# A nanobody on the helical face of a putative membrane protein

The starting design is a 126-residue nanobody (VHH) set against a putative membrane protein from the Rhizobium/Agrobacterium group, of which the sequence below may be one domain. All structures and binding effects described here are computed, and none is measured.

Target: MFEIASSRLAIQRGDEATRAFAQQMVTDHQKTTDELKGLHASGKVKTPLPATMTPYQQSMLDKLNGLQGADFSTQYHADQESVHEDAVDLFKRYGDEGDNADLKAWAAVTRPALEHHLQMAKDLNK

Starting nanobody: DVQLVESGGGLVQAGGSLRVSCAASGRTISDYAMGWFRQAPGKEREFVAAISRTGRSTYYADSVKGRFTISRDSAKNTVYLQMNSLKPEDTAVYYCAAGVGGSANPKQLEKLFDYWGQGTQVTVSS

Backbone model:
Amino acid sequence: MFEIASSRLAIQRGDEATRAFAQQMVTDHQKTTDELKGLHASGKVKTPLPATMTPYQQSMLDKLNGLQGADFSTQYHADQESVHEDAVDLFKRYGDEGDNADLKAWAAVTRPALEHHLQMAKDLNK
Amino acid sequence: DVQLVESGGGLVQAGGSLRVSCAASGRTISDYAMGWFRQAPGKEREFVAAISRTGRSTYYADSVKGRFTISRDSAKNTVYLQMNSLKPEDTAVYYCAAGVGGSANPKQLEKLFDYWGQGTQVTVSS
Repeated sequence: MFEIASSRLAIQRGDEATRAFAQQMVTDHQKTTDELKGLHASGKVKTPLPATMTPYQQSMLDKLNGLQGADFSTQYHADQESVHEDAVDLFKRYGDEGDNADLKAWAAVTRPALEHHLQMAKDLNK
Repeated sequence: DVQLVESGGGLVQAGGSLRVSCAASGRTISDYAMGWFRQAPGKEREFVAAISRTGRSTYYADSVKGRFTISRDSAKNTVYLQMNSLKPEDTAVYYCAAGVGGSANPKQLEKLFDYWGQGTQVTVSS
């Protein structure tokens, strides 16, 4: 939820490079969200899907909402690197140590795309 | 939201070691990226070190790499800066800072940090 919401702001407020990155994030994270919903709907994953952002995620979005121009782009790029580092770590650990075989397989297949996103975010922060 | 208080500064001879601490209250440091900045007399405040919210990533200014180590202790709600092989050039007021979102990143920008302590003096004699 945070990734898509923040990237929609970035499409509106970011510079050309930021908008291109943000469009890619909306497209790819919608795809992974739909895949996870499919696992849940088929009964392969029984853990409830989160309905709302966490307080931390909401605070990040609130901070971005208060920024414009170069300040927005700077904060957005820093946020993207941070959240993708967390996601790559989560998917690696779940793929290695998780207890649901279908979710583990999905995490392993999905992780390379997240690693690519992380590298894209790092390149924008340079 | 979060209050930061630095401590542990003092006078130390060149080549010596000192650890400064940043105690947080009001909120847990696990919600923030944390950083250290310093300001010598007559100079602009400069970045020293940062650690990501999860502790996964650390960043250092070139002038301190290999000599300083940033760390966090969530149980004590405290961030540390271990300073080894101190030089007279390290003399400054050291400030602790906290930021929402991706504030610990390669650009190391002061504007990504939202909350600041009042500083602790470190003096390195030759």

Numbering runs sequentially along each chain rather than following an antibody scheme.

The nanobody rests mainly on helices. In CDR2, Arg53 and Arg56 form salt bridges with target Asp86 and Asp89, while Ser57 and Tyr59 hydrogen-bond to target Glu85 and Glu81. CDR3 lays Val100 and Leu112 against the surface, bonds the Gly102 backbone to target Asp79, and pairs Lys111 and Asp114 with target Asp71 and Lys63.

Each design is compared with the baseline, the best so far, initially the starting nanobody. All changes are in the binder.

## p.Gly101Glu, p.Gly102Arg, p.Leu112Phe and p.Asp114Tyr

All four changes fall in CDR3. Gly101 grazes the target, Gly102 bonds to its Asp79, Leu112 rests on its Thr74, Gln75 and Ala78, and Asp114 pairs with its Lys63. The variant seems, in prediction, to bind far less strongly than the baseline. No reliable pose emerges; added bulk may crowd a closely fitted loop.

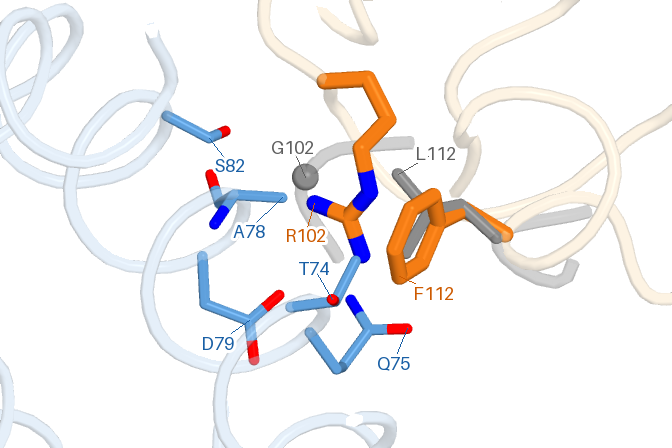
Changes p.Gly102Arg and p.Leu112Phe overlaid on the baseline pose near target Gln75, Ala78 and Asp79, with old side chains gray, new ones orange and target residues blue. In every panel, a dashed line is a polar contact in that particular model; the description keeps to bonds found in a majority of the models.

## p.Val100Asn, p.Gly102Thr, p.Lys107Tyr and p.Asp114Glu

Val100 lies against target Ser59, Met60 and Lys63, and Lys107 skims the target's C-terminus. Gly102 and Asp114 hold their polar links. Under these changes, predicted affinity drops steeply. The binder's placement is uncertain, but polar asparagine plausibly suits the methionine-containing patch less well than valine.

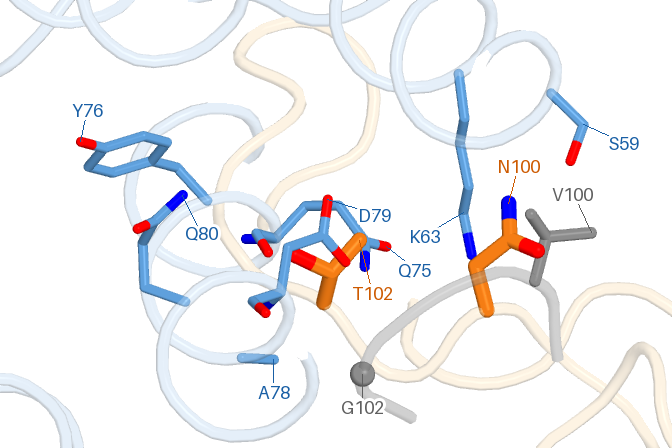
Changes p.Val100Asn and p.Gly102Thr overlaid on the baseline pose near target Ser59, Lys63 and Asp79.

## p.Ser57Arg, p.Gly102Thr, p.Leu112Asn and p.Asp114Pro

Ser57 bonds to target Glu85, while the three CDR3 residues engage target Asp79, Gln75 and Lys63, among others. The set is predicted to strongly disfavor complex formation. The model finds no convincing arrangement. Asparagine gives up leucine's nonpolar surface and proline cannot form a salt bridge, so several losses may combine.

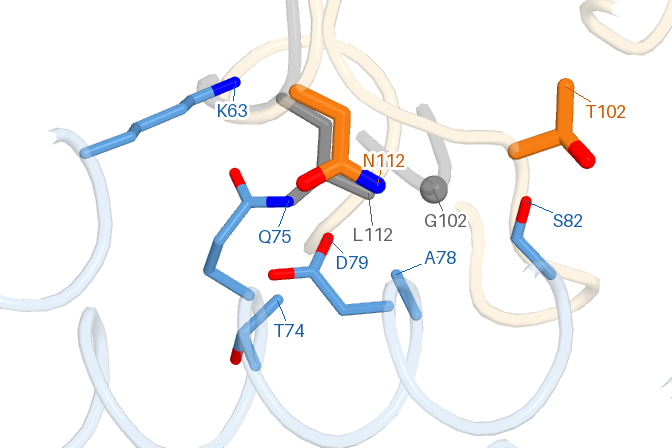
Changes p.Leu112Asn and p.Gly102Thr overlaid on the baseline pose near target Thr74, Gln75 and Asp79.

## p.Arg56Tyr and p.Gly101Ser

Binder Arg56 pairs with target Asp89, and Gly101 lightly touches target Tyr56, Met60, Gln75 and Asp79. This variant appears to bind much more weakly in the model. With its pose unresolved, either the lost charge or a side chain in glycine's narrow space could be responsible.

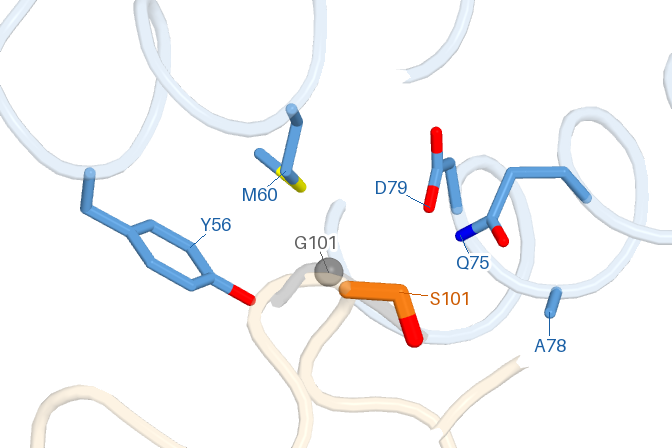
Change p.Gly101Ser with target Tyr56, Met60, Gln75 and Asp79.

## p.Arg53Val, p.Thr54Arg, p.Gly102Arg and p.Lys111Ser

Arg53 engages target Tyr56 and Asp86, with Thr54 just brushing the latter. Gly102 and Lys111 bind target Asp79 and Asp71. Computed affinity falls sharply, and no dependable pose remains. Two salt-bridging side chains disappear, and arginines placed elsewhere apparently do not compensate.

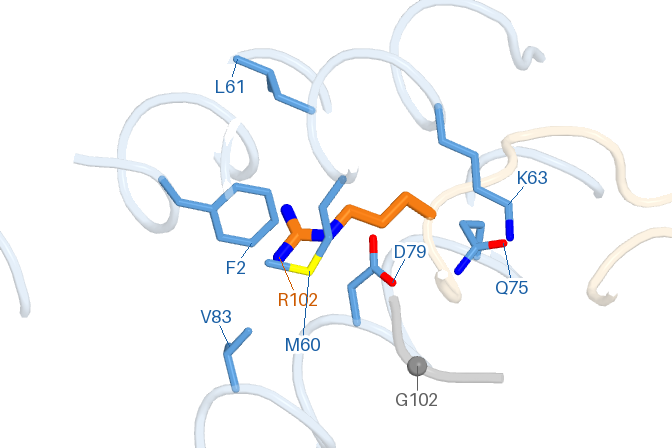
Change p.Gly102Arg overlaid on the baseline pose near target Met60, Gln75 and Asp79.

## p.Pro106Val and p.Lys111Arg

In CDR3, Pro106 grazes target Asn125 and Lys111 pairs with target Asp71. The pair is expected to disfavor complex formation. The complex is not modelled with confidence, and since arginine keeps the charge, the contacts offer no clear explanation.

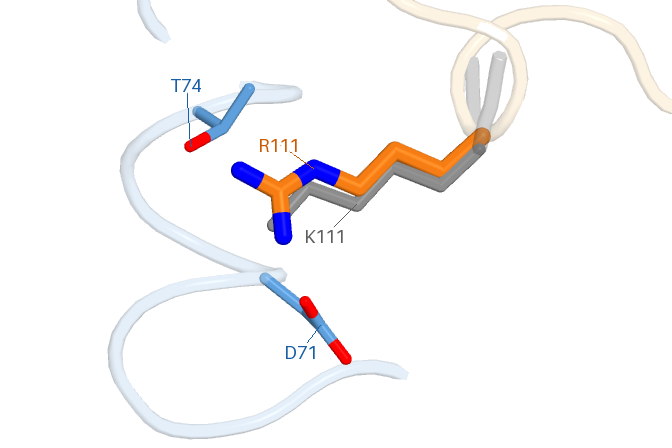
Change p.Lys111Arg with target Asp71 and Thr74.

## p.Asp31Glu, p.Thr54Ser, p.Arg56Tyr and p.Leu112Phe

Asp31 in CDR1 and Thr54 make only glancing contact, whereas Arg56 pairs with target Asp89 and Leu112 covers target Thr74, Gln75 and Ala78. Predicted binding seems weaker than the baseline's. No pose is trustworthy, though the two aromatic rings, which remove a charge and add bulk, are plausible causes.

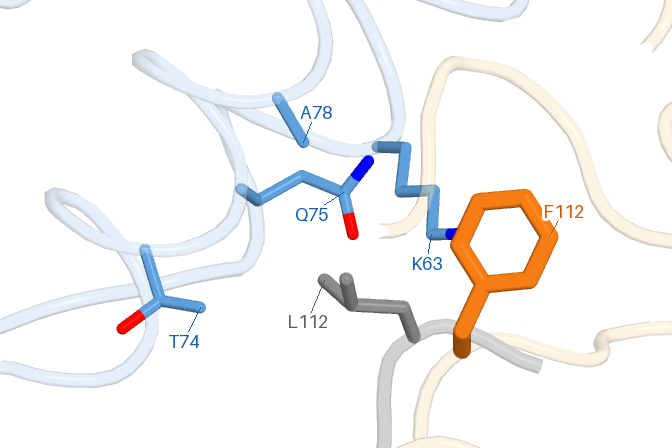
Change p.Leu112Phe with target Lys63, Thr74, Gln75 and Ala78.

## p.Arg53Tyr, p.Thr54Asn, p.Lys107Gln and p.Lys111Asn

Arg53 and Lys111 bridge to target Asp86 and Asp71, while Thr54 and Lys107 sit at the interface's margin. Modelled affinity moves far downward, without a settled pose. Removing three positive charges probably reduces attraction to this acidic face.

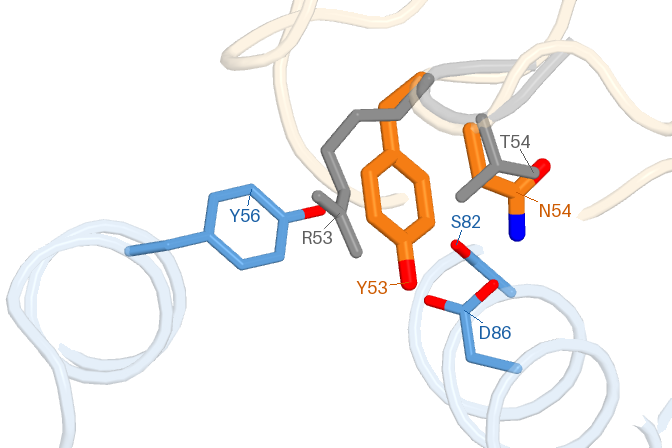
Changes p.Arg53Tyr and p.Thr54Asn overlaid on the baseline pose near target Tyr56, Ser82 and Asp86.

## p.Ser57Glu and p.Tyr59Lys

The binder's Ser57 and Tyr59 hydrogen-bond to target Glu85 and Glu81. Replacing them is predicted to disfavor the complex. The geometry is uncertain, but glutamate facing target Glu85 may repel more than the new lysine attracts. None of the changes so far is carried forward.

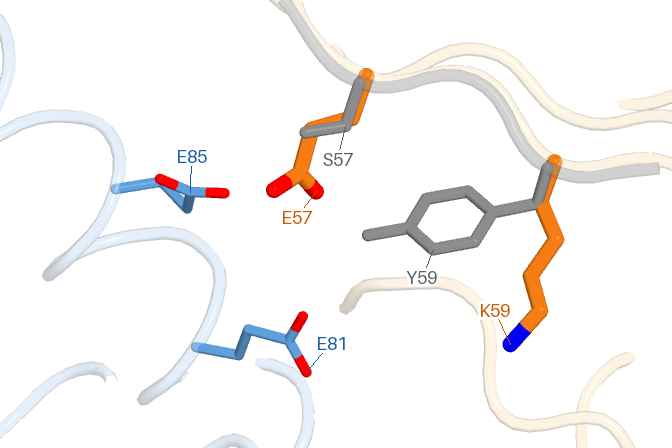
Changes p.Ser57Glu and p.Tyr59Lys with target Glu81 and Glu85.

## p.Asp31Trp, p.Gly99Asn, p.Val100Ile and p.Ser103Met

Asp31 brushes target Tyr56, Gly99 has no steady partner, Val100 covers target Ser59, Met60 and Lys63, and Ser103 grazes that lysine. This variant is predicted to bind more strongly and becomes the baseline.

Trp31 lies on target Pro55 and Tyr56, and Ile100 extends its packing to that tyrosine. Asn99 hydrogen-bonds to target Lys63 and Gln75, and the Met103 backbone to target Asn125, although Ser57 loses its bond. Broader nonpolar contact and new hydrogen bonds probably both help, but their shares cannot be separated.

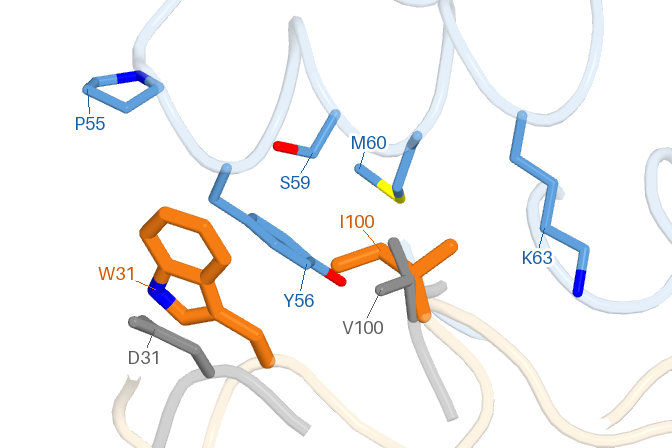
Changes p.Val100Ile and p.Asp31Trp with target Pro55, Tyr56, Ser59, Met60 and Lys63.

## p.Trp31Glu, p.Ile100Glu, p.Ala104Gly and p.Phe113Thr

Trp31 and Ile100 cover the patch around target Tyr56. Ala104 touches the target lightly, and Phe113 has no lasting contact. Under these changes, expected affinity plunges, so the baseline stands.

Glu31 only skims target Tyr56, and Glu100 trades its packing for a hydrogen bond to target Ser59. Carboxylates are costly to strip of water and probably make poor cover for this patch.

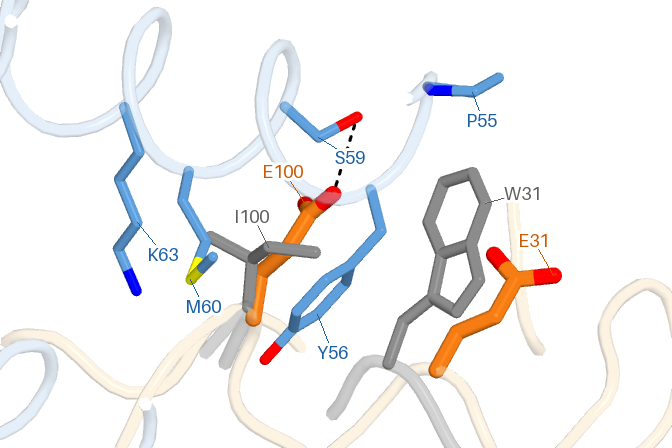
Changes p.Ile100Glu and p.Trp31Glu with target Pro55, Tyr56, Ser59 and Met60.

## p.Gly101Arg, p.Gly102Arg, p.Ala104Pro and p.Asp114His

Gly101 and Ala104 graze the surface, Gly102 bonds to target Asp79, and Asp114 pairs with target Lys63. The set is computed to work heavily against complex formation and is dropped. No credible pose results. Even beside an aspartate, arginines may be too large for this stretch of CDR3.

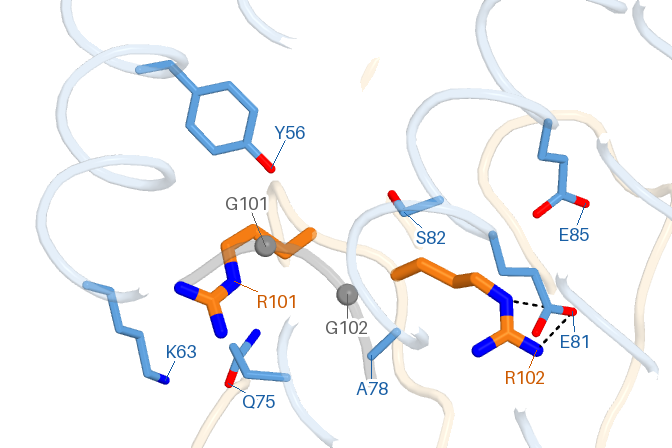
Changes p.Gly102Arg and p.Gly101Arg with target Tyr56, Gln75, Glu81 and Glu85.

## p.Arg56Lys and p.Ala104Gly

In the current baseline, Arg56 rests against target Glu85, and Ala104 brushes target Thr74, Ala78 and Asn125. The variant seems to bind more strongly in the model, and both changes are kept.

Lys56 forms a salt bridge with target Asp89, Gly104 stays peripheral, and Leu112 regains contact with target Gln75, while Met103 loses its backbone bond. The restored charge pair is a plausible cause, though glycine may also let the loop settle.

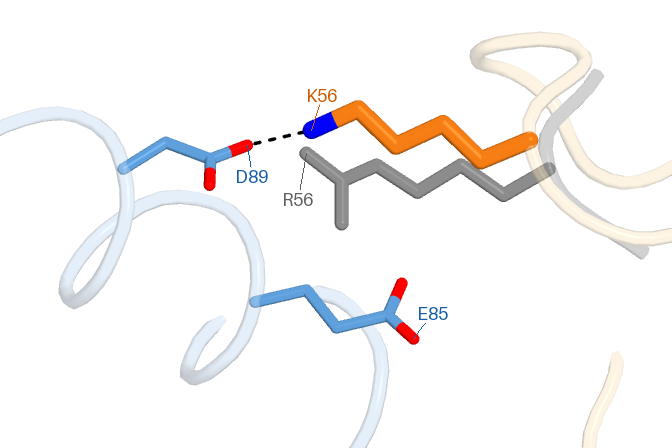
Change p.Arg56Lys with target Glu85 and Asp89.

## p.Trp31Asp and p.Ile100Val

These changes restore two starting residues. Trp31 lies on target Pro55, Tyr56 and Ser59, and Ile100 on target Tyr56, Ser59, Met60 and Lys63. Predicted affinity falls a long way, and the baseline is retained.

Val100 keeps all of isoleucine's partners, but Asp31 packs only against target Tyr56. This points toward the lost indole ring, although valine's smaller surface may also matter.

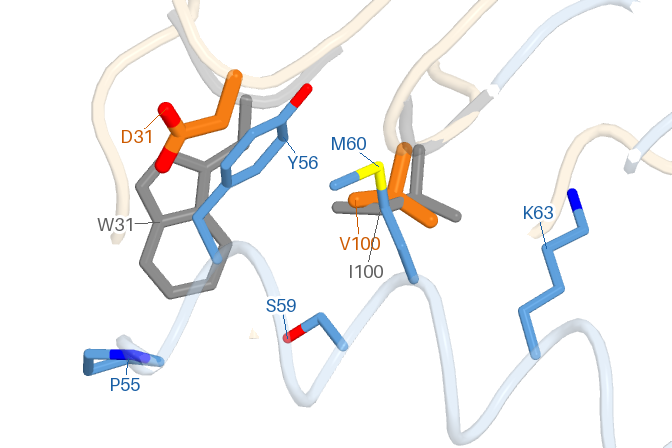
Changes p.Ile100Val and p.Trp31Asp with target Pro55, Tyr56, Ser59 and Met60.

## p.Met103Ser and p.Gln108Asn

Met103 just reaches target Ala78, and Gln108 skims target Thr74, Asn125 and Lys126. Shortening both is predicted to disfavor the complex, and neither change is kept.

Ser103 sits against target Ala78, while Asn108 has no steady contact. Hydrogen bonds appear elsewhere, but Gly102 loses its bond to target Asp79, suggesting that these marginal residues help position the loop.

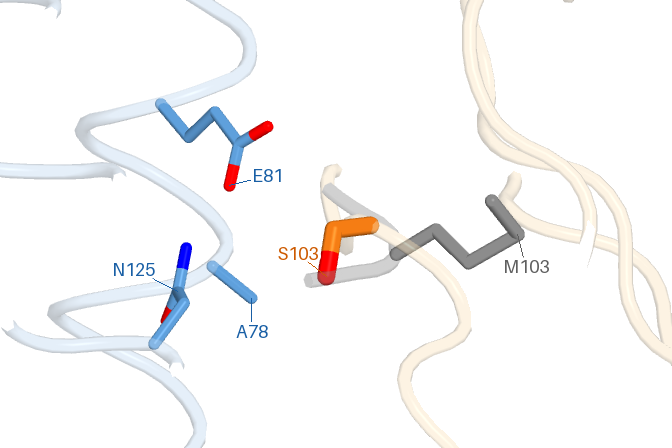
Change p.Met103Ser with target Ala78, Glu81 and Asn125.

## p.Gly104Tyr, p.Asn105Asp, p.Lys111Arg and p.Asp114Glu

Gly104 and Asn105 lie near target Asn125, while Lys111 and Asp114 pair with target Asp71 and Lys63. Modelled binding appears far weaker, and the design is set aside. Its pose is undetermined. Tyrosine may crowd the loop, or the longer charged side chains may misalign the salt bridges.

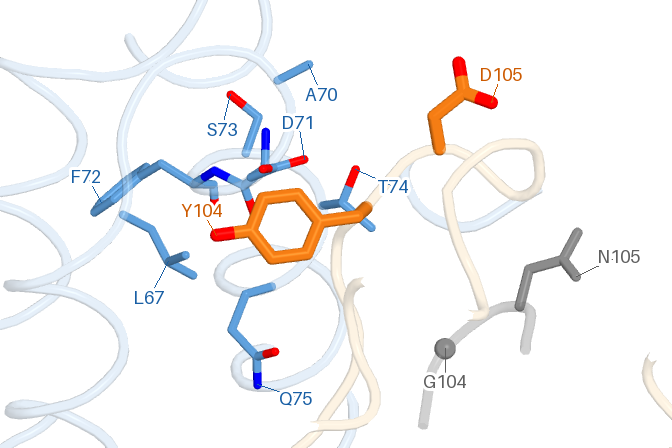
Changes p.Gly104Tyr and p.Asn105Asp overlaid on the baseline pose near target Asp71, Thr74 and Gln75.

## p.Gly102Ala and p.Leu112Ile

Gly102 bonds to target Asp79. Leu112 bonds through its backbone to target Lys63 and nestles among target Leu67, Asp71, Thr74 and Gln75. Computed affinity drops sharply, leaving the baseline in place. That an added methyl group and a shifted branch leave no reliable pose suggests a tight shape requirement at one or both positions.

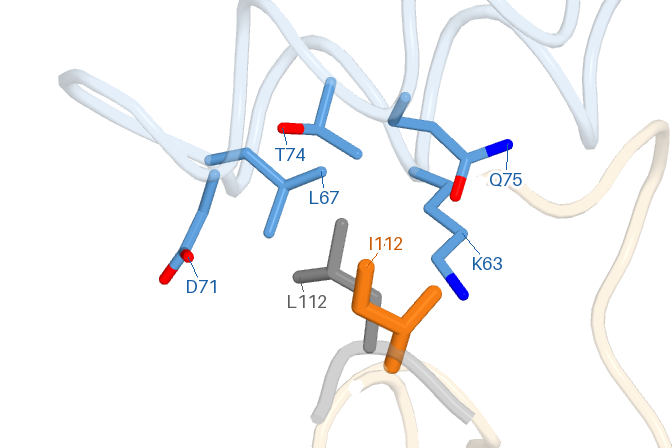
Change p.Leu112Ile with target Lys63, Leu67, Asp71, Thr74 and Gln75.

## p.Pro106Val and p.Lys111Arg on the current baseline

Pro106 now lacks any steady target contact, and Lys111 still pairs with target Asp71. The pair is predicted to favor complex formation and is adopted.

Arg111 keeps the salt bridge, Val106 stays clear of the target, and Asn105 gains a hydrogen bond to the backbone of target Asn125. The same pair fared worse on the starting design, so any benefit, perhaps from releasing proline's constraint, seems to depend on the intervening changes.

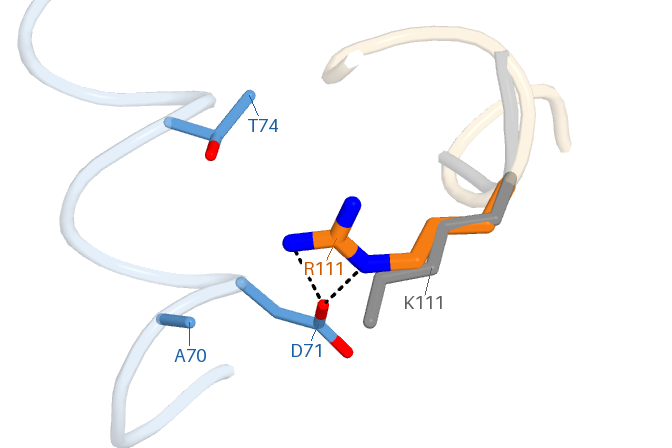
Change p.Lys111Arg with target Ala70, Asp71 and Thr74.

## What the target asks of a binder

The best design carries p.Asp31Trp, p.Arg56Lys, p.Gly99Asn, p.Val100Ile, p.Ser103Met, p.Ala104Gly, p.Pro106Val and p.Lys111Arg. It is predicted to bind far better than the start, with moderate confidence in its interface.

Final nanobody: DVQLVESGGGLVQAGGSLRVSCAASGRTISWYAMGWFRQAPGKEREFVAAISRTGKSTYYADSVKGRFTISRDSAKNTVYLQMNSLKPEDTAVYYCAANIGGMGNVKQLERLFDYWGQGTQVTVSS

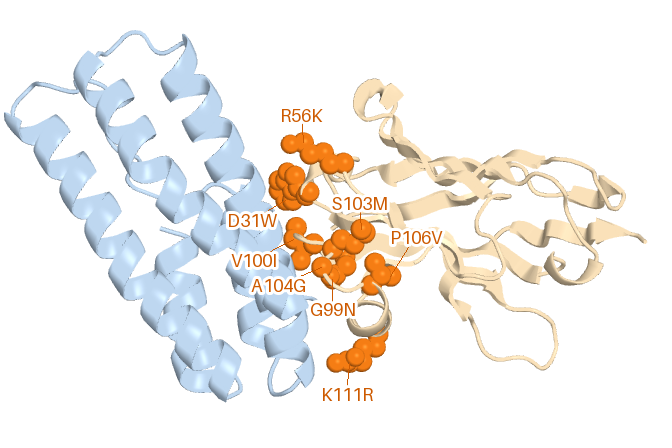
The final complex, with the target pale blue, the binder pale orange and side chains that differ from the start as orange spheres.

The predictions favor nonpolar cover for the patch around target Pro55, Tyr56 and Met60, supplied by a large ring at binder position 31 and isoleucine at 100. Binder Leu112 covers a second patch at target Thr74 and Gln75, and Asn99 hydrogen-bonds to target Lys63 and Gln75.

Around these contacts, the predictions favor complementary charge: binder Arg53, Lys56 and Arg111 opposite target Asp86, Asp89 and Asp71, and binder Asp114 opposite target Lys63. They also favor keeping binder Gly101 and Gly102 where CDR3 passes target Asp79.

Since every design combines changes, these preferences remain inferences. The predictions argue against acidic residues on the nonpolar patch, removing the salt-bridging charges, adding side chains at 101 or 102, and reshaping Leu112.